The target is the hydrogenase maturation factor HypA from Thermoprotei, possibly a single domain of the protein. The site combines a largely hydrophobic helical surface with neighbouring strands and loops that offer polar side chains and backbone groups.

Target sequence: MHELSLAGALVDSILEFAESKGARRVISVEVRVSELAQLDINLLREAYYEMVKGTIAEDSRLEVKVVSTEFKCNNCGKKWTLNDVRRALFESASSYRIADEDGTLDLPTHYVPMAVHALITCPSCGSTDFSANMPRSLKVTKIEIER

Starting minibinder, 68 residues: MKSEFDKILAELFEIALKRFIEEVKSKSSSEEAEELMKAVEEIKGKTAEEAYEKYAEIKKKIREAKSQ

This is the structural model for those sequences.
Amino acid sequence: MHELSLAGALVDSILEFAESKGARRVISVEVRVSELAQLDINLLREAYYEMVKGTIAEDSRLEVKVVSTEFKCNNCGKKWTLNDVRRALFESASSYRIADEDGTLDLPTHYVPMAVHALITCPSCGSTDFSANMPRSLKVTKIEIER
Amino acid sequence: MKSEFDKILAELFEIALKRFIEEVKSKSSSEEAEELMKAVEEIKGKTAEEAYEKYAEIKKKIREAKSQ
């Protein structure tokens, strides 16, 4: 499951940061997750809490904020949302679904949101030259520690 | 050896870059387009992260060339 891999990387990053700061425990962690990645937030939270057992982050609170995707065309200036292109994205991406170890198939944007540049175009002018906010699936934005 | 994940993502970034180059091609020489398509071949065989980095690098070069 991709959420398990992300949770593992998240926990490793948090513990590395906390250790570098001489922390005795981690109080809370804030993460932003990309709407485009379509992560199972409950699975991510469950994996996190399981993986921090026995670490200085064991009692930490994980705050997860989902960031809505905003697209902007660099050719015509049109701005649009994930919902505006949801069907087109699914149709174009369905033949590129990627199996995890359990055989579950997910869209490539679930793993790497920036793959969207191969899968959609500007809905107004058809340009392939557009940008999206938050190019990564997950970003740690705050770590609260106790020394 | 690359995983199925890496193969799919590298293919997608190759597609994304080719699409971007085709859009630019209407405003550039066929010689410039051919050189850029050669650079696209460098995406093949990369990990997903390497493919993304190469895609971003080439796209930036194309944008800088257009601004001159």

All structures and outcomes here are computed, so changes in binding are predictions rather than measurements.

The binder's helix 1 runs from the target's Y96, I98 and Y111, past A118, to the loop holding S127, T128 and D129. Helix 3 lies beside the target's M114, H117 and D129. Each trial edits the parent, the best design so far, and is compared with it. Edited positions always belong to the binder, and their contact partners to the target.

Trial 1 changes F to I at position 5, F to K at position 13 and R to H at position 19, all in helix 1. The variant ranks far lower, with no reliable placement on the target. In the parent, F5 rests on I98 and Y111, F13 covers V112, M114 and A115, and R19 hydrogen-bonds to the backbone of H117, A118 and I120. Lost aromatic surface, a charge on a hydrophobic patch and histidine's shorter reach could each contribute.

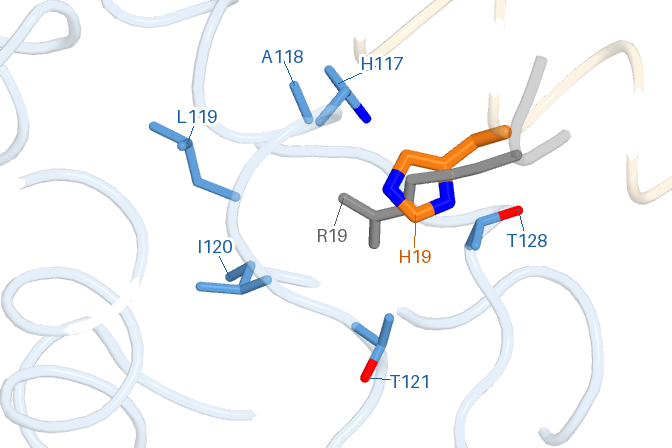
R to H at position 19, laid onto the parent's pose near H117, A118 and I120, with the old side chain gray, the new one orange and target residues blue. In every panel, a dashed line is a polar contact in that particular model; the text follows the consensus of the predictions, so the two can differ.

Trial 2 changes E to Q at position 11 and L to I at position 12, in helix 1. The modelled interface deteriorates sharply, and the pose becomes uncertain. E11 only grazes Y96, whereas L12 nestles against Y96, P108 and A118. Isoleucine is equally hydrophobic but branches nearer the backbone, so shape may matter here.

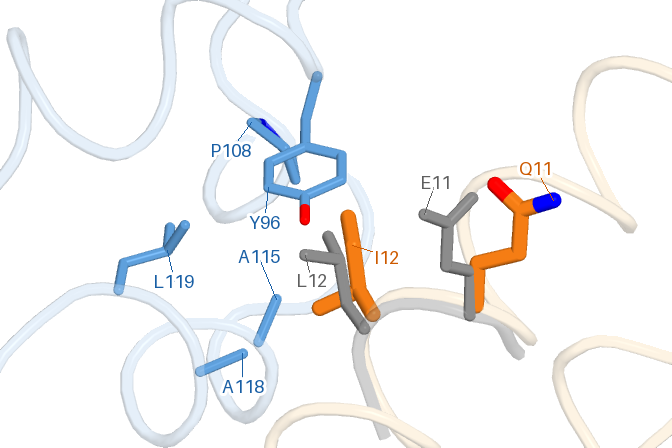
L to I at position 12 and E to Q at position 11, with Y96, P108 and A118.

Trial 3 changes R to Y at position 19 and E to R at position 23 in helix 1, and R to L at position 63 in helix 3. The set is predicted to be strongly deleterious, leaving no dependable pose. Besides R19's backbone bonds, it puts at risk E23's hydrogen bonds to S127 and T128 and R63's salt bridge with D129. Arginine cannot accept hydrogen bonds as glutamate does, and leucine cannot pair with an acid.

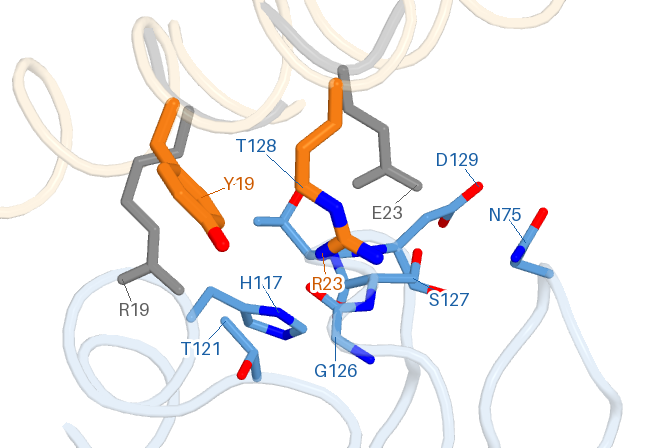
R to Y at position 19 and E to R at position 23, laid onto the parent's pose near H117, S127 and T128.

Trial 4 changes A to N at position 16 and R to L at position 19. The modelled interaction gets much weaker, with no settled binding mode. The small A16, in helix 1, sits against H117 and A118, where asparagine may be crowded. Leucine has no side-chain donors to replace arginine's.

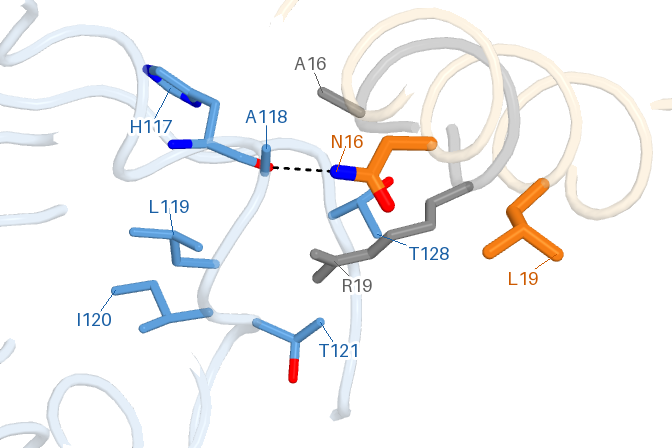
R to L at position 19 and A to N at position 16, beside H117, A118 and I120.

Trial 5 changes I to L at position 15 in helix 1, E to D at position 23 and R to K at position 63. The variant ranks far lower and cannot be placed with confidence. In the parent, I15 leans on A118. Each edit keeps its chemical class, which suggests that geometry counts too: aspartate, for example, may fall short of S127 and T128.

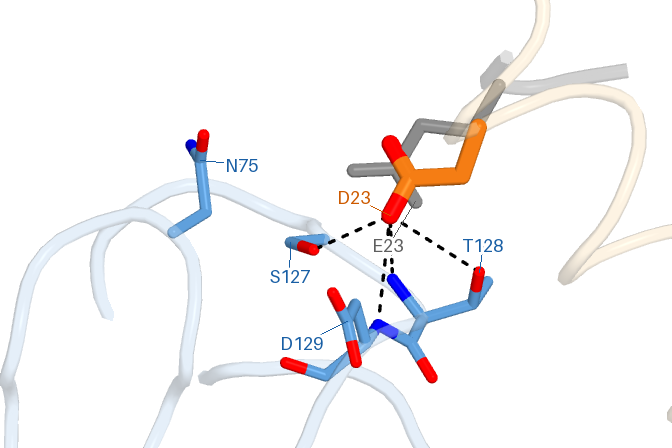
E to D at position 23, near S127, T128 and D129.

Trial 6 changes I to V at position 15, R to L at position 19 and E to Q at position 23. Together they are predicted to destabilize the complex severely, and no trustworthy pose emerges. Valine offers A118 less surface, leucine again removes the donors to the target backbone, and glutamine lacks the charge that may strengthen E23's hydrogen bonds.

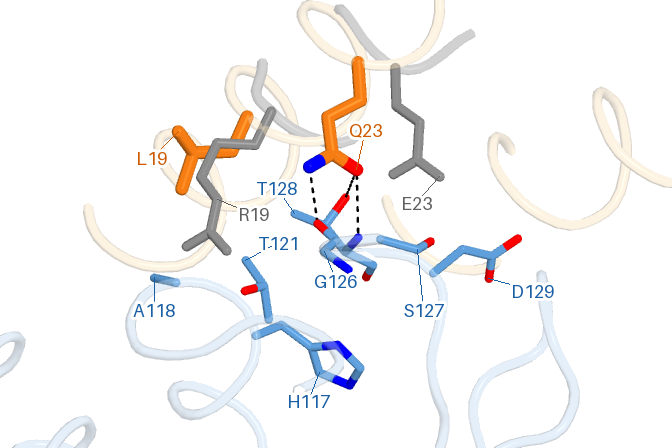
E to Q at position 23 and R to L at position 19, with H117, A118, S127 and T128.

Trial 7 changes L to Q at position 12 and F to N at position 20 in helix 1, and K to E at position 59 in helix 3. The modelled interface deteriorates greatly, leaving the binder's position unresolved. The parent's F20 lies against D129, and K59 brushes H117, D129 and F130. A polar amide may suit L12's hydrophobic niche poorly, and glutamate could repel D129.

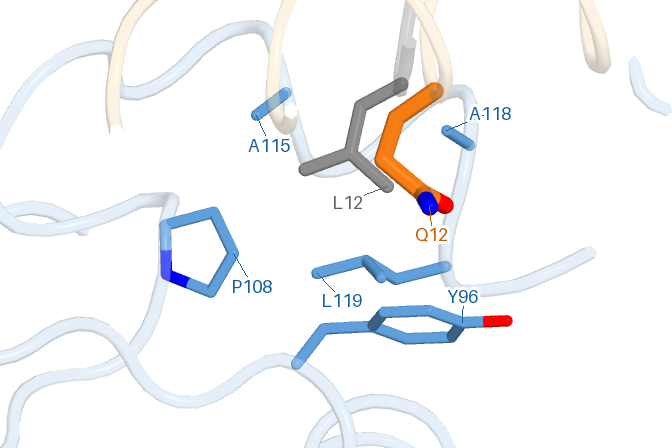
L to Q at position 12, among Y96, P108 and A118.

Trial 8 changes E to D at position 11 and L to E at position 12. The variant ranks far lower, again without a credible pose. Since E11 is peripheral, the likelier cause is the cost of burying a carboxylate against Y96, P108 and A118, though neither edit is tested alone.

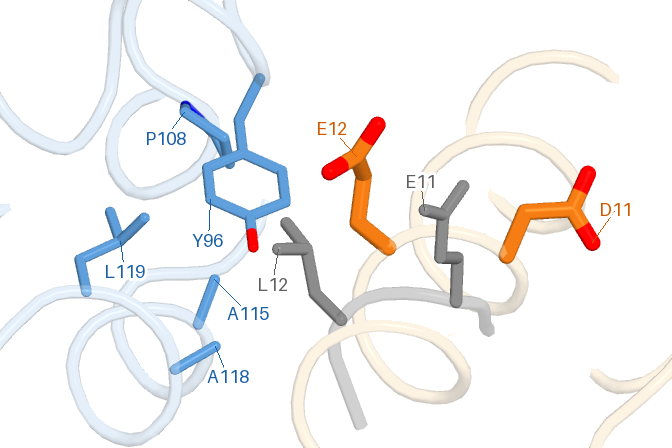
L to E at position 12 and E to D at position 11, near Y96, P108 and A118.

Trial 9 changes L to H at position 9 and A to S at position 16, in helix 1. The modelled interaction gets weaker. The binder shifts, and neither new residue keeps a consistent contact, whereas L9 touches V112 and A16 touches H117 and A118. Both edits add polarity to a face that seems to depend on nonpolar packing.

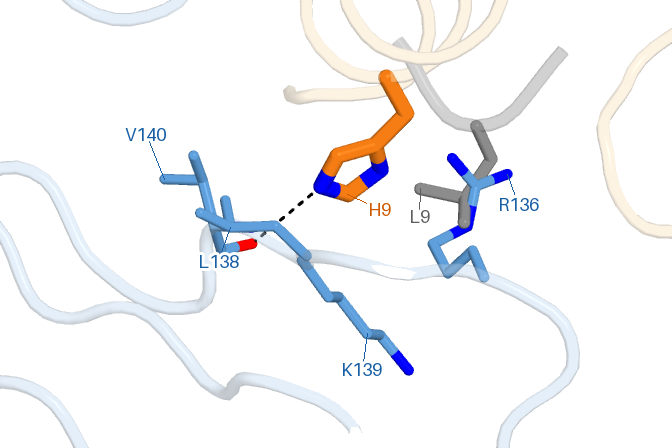
L to H at position 9, with the parent laid onto the variant's pose, near R136, L138, K139 and V140.

Trial 10 changes R to N at position 19 and, in helix 3, Y to F at position 55. The pair is predicted to be deleterious. N19 still touches T128 but loses the contact with A118 and the backbone hydrogen bonds, while F55 meets H117 just as tyrosine does. This points to position 19, where asparagine is probably too short.

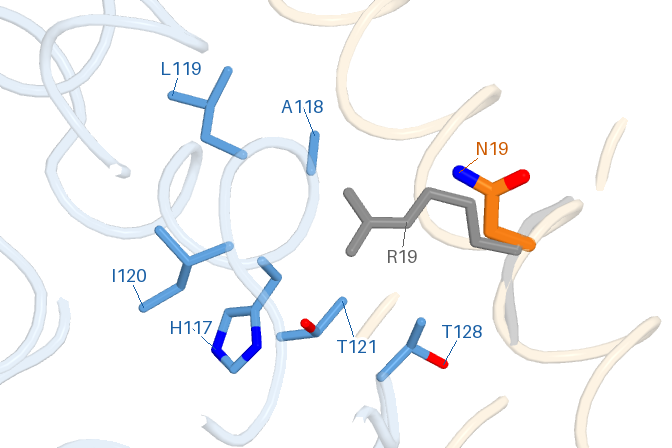
R to N at position 19, with H117, A118, I120 and T128.

Trial 11 changes M to G at position 1, in the terminal loop, and L to I at position 9. The modelled interface improves. Position 1 has no lasting contact before or after. I9 keeps V112 and adds I98, and L12 now reaches A115, suggesting a closer hydrophobic fit. Both edits are carried into the new parent.

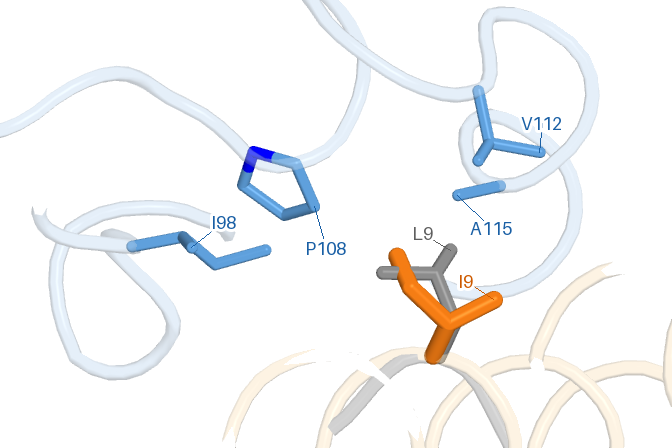
L to I at position 9, with I98, V112 and A115.

Trial 12 changes E to Q at position 11 and I to H at position 15. The modelled interaction gets far weaker, and the placement is unreliable. E11 hardly meets Y96, but I15 gives A118 an aliphatic partner that a polar ring may replace poorly. The glutamine also appears in trial 2, so it cannot be ruled out as a cause.

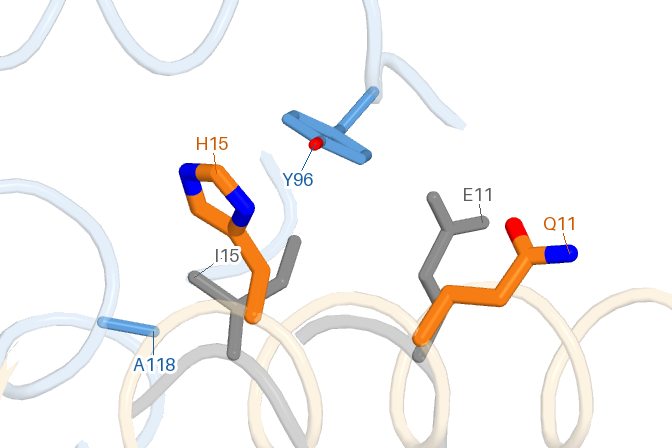
I to H at position 15 and E to Q at position 11, beside Y96 and A118.

Trial 13 changes F to M at position 20 and, in helix 3, Y to E at position 52. The pair is predicted to stabilize the complex. F20's packing against D129 gives way to M20's glancing contact with T128 and D129, and E52 meets M114 as tyrosine does. Meanwhile I9 loses I98, and L12 and F13 lose A115, so the contacts do not explain the gain. Both edits are kept.

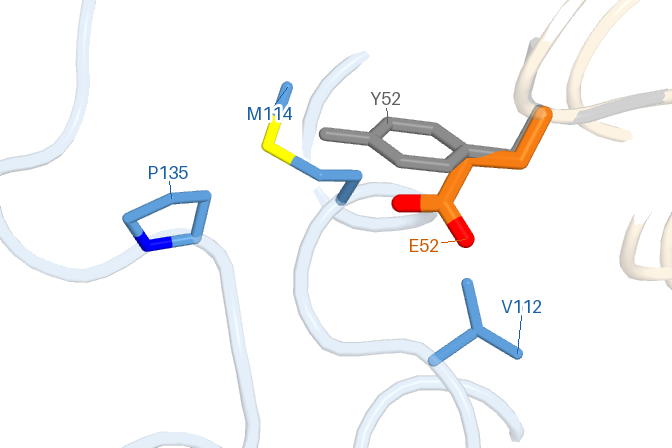
Y to E at position 52, near V112, M114 and P135.

Trial 14 changes A to R at position 16 and K to R at position 59. The variant ranks far lower, with no convincing pose. K59 only skims H117 and F130, while A16 faces directly onto H117 and A118, where a long, charged side chain probably cannot fit.

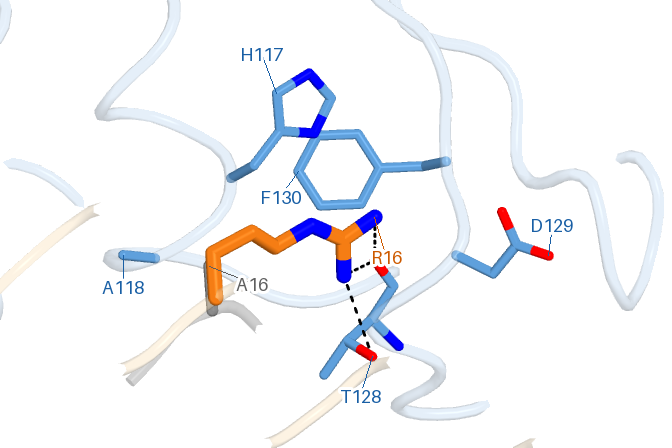
A to R at position 16, with H117, A118 and D129.

Trial 15 changes I to Y at position 8 and A to I at position 16 in helix 1, and K to R at position 66 in helix 3. The modelled interface deteriorates badly, and the pose is undetermined. In the parent, I8 lies on Y96 and I98, and K66 forms a salt bridge with D129. Any of the edits could contribute, but the result fits position 16 having little room even for a nonpolar side chain.

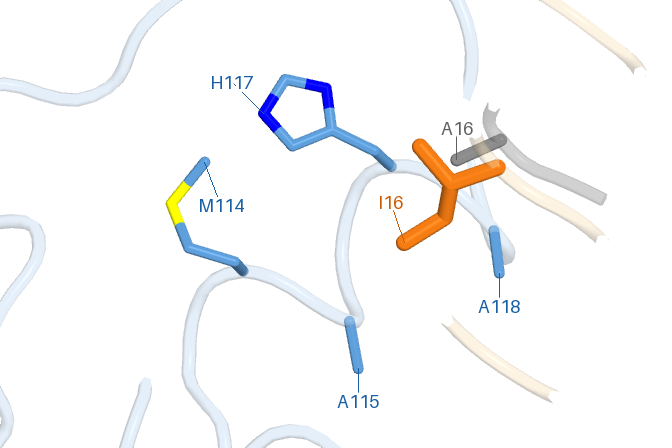
A to I at position 16, beside A115, H117 and A118.

Trial 16 changes K to R at position 59 and K to S at position 66. The pair is predicted to be roughly neutral. R59 gains a salt bridge with D129 and a hydrogen bond to the F130 backbone, while S66 gives up lysine's salt bridge. F13 also regains A115, and M20 settles against T128 and D129. Gains and losses may cancel, and the parent stays.

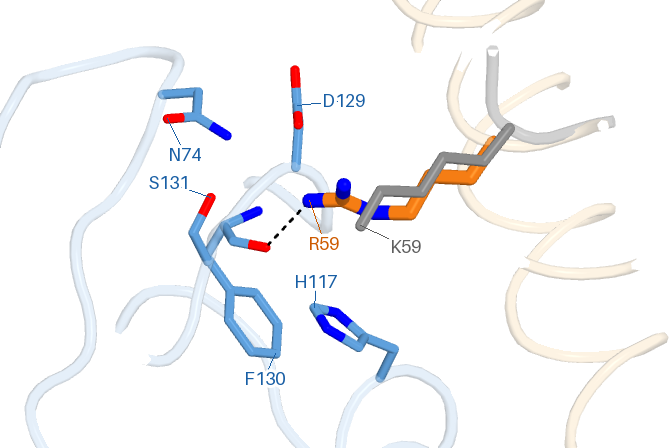
K to R at position 59, with H117, D129 and F130.

Trial 17 changes Y to F at position 55, K to R at position 59 and S to A at position 67, all in helix 3. The set is predicted to be beneficial. F55 preserves the packing against M114 and H117, R59 hydrogen-bonds to the F130 backbone, and M20 gains H117. Position 67 makes no regular contact either way. Adding arginine's bond while K66 still pairs with D129 may explain the gain, but no edit is isolated. All three are kept.

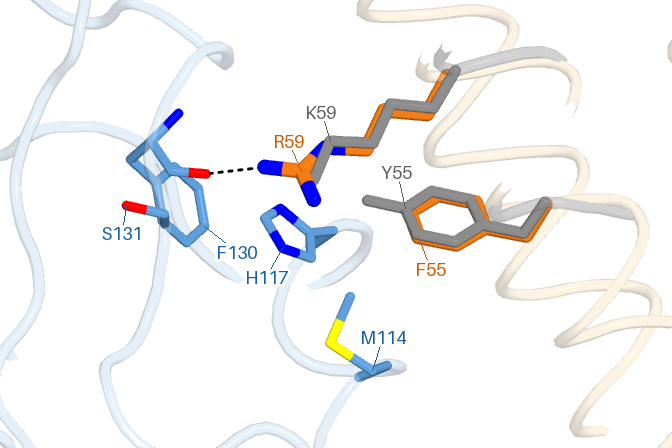
Y to F at position 55 and K to R at position 59, with M114, H117 and F130.

The best design overall is that of trial 17, which ranks far higher than the start and has a confidently predicted interface. It carries G1, I9, M20, E52, F55, R59 and A67.

Final sequence: GKSEFDKIIAELFEIALKRMIEEVKSKSSSEEAEELMKAVEEIKGKTAEEAEEKFAEIRKKIREAKAQ

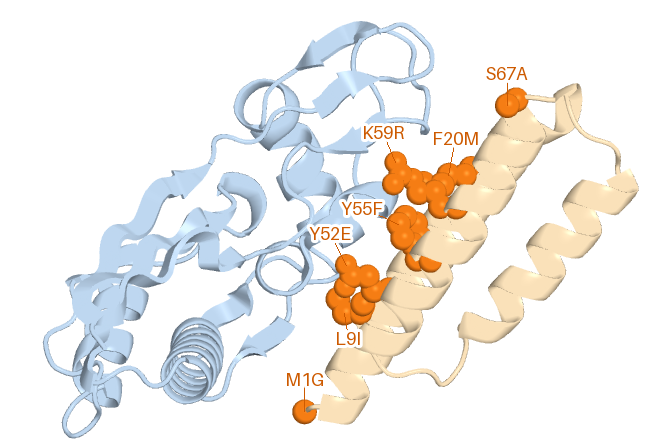
The final complex, with the target pale blue, the binder pale orange and side chains that differ from the start as orange spheres.

The predictions favor a nonpolar face on the binder's helix 1: aromatic F5 and F13 with aliphatic I8, I9, L12 and I15, covering the target from Y96 and I98 to A118. Position 16 appears to need alanine's small size. Further along, they favor R19 donating hydrogen bonds to the backbone of the target's H117, A118 and I120, and E23 accepting them from S127 and T128. In helix 3, the favored arrangement has an aromatic ring at position 55 against the target's M114 and H117, R59 reaching the F130 backbone, and the basic R63 and K66 pairing with D129. Positions 20 and 52 need not be aromatic.

The predictions disfavor polar or charged groups on the nonpolar face, anything larger at position 16, and replacing R19 or E23. Even conservative edits at positions 12, 15, 23 and 63 occur only in variants that rank far lower. Because every trial combines edits, these preferences for single positions remain inferences.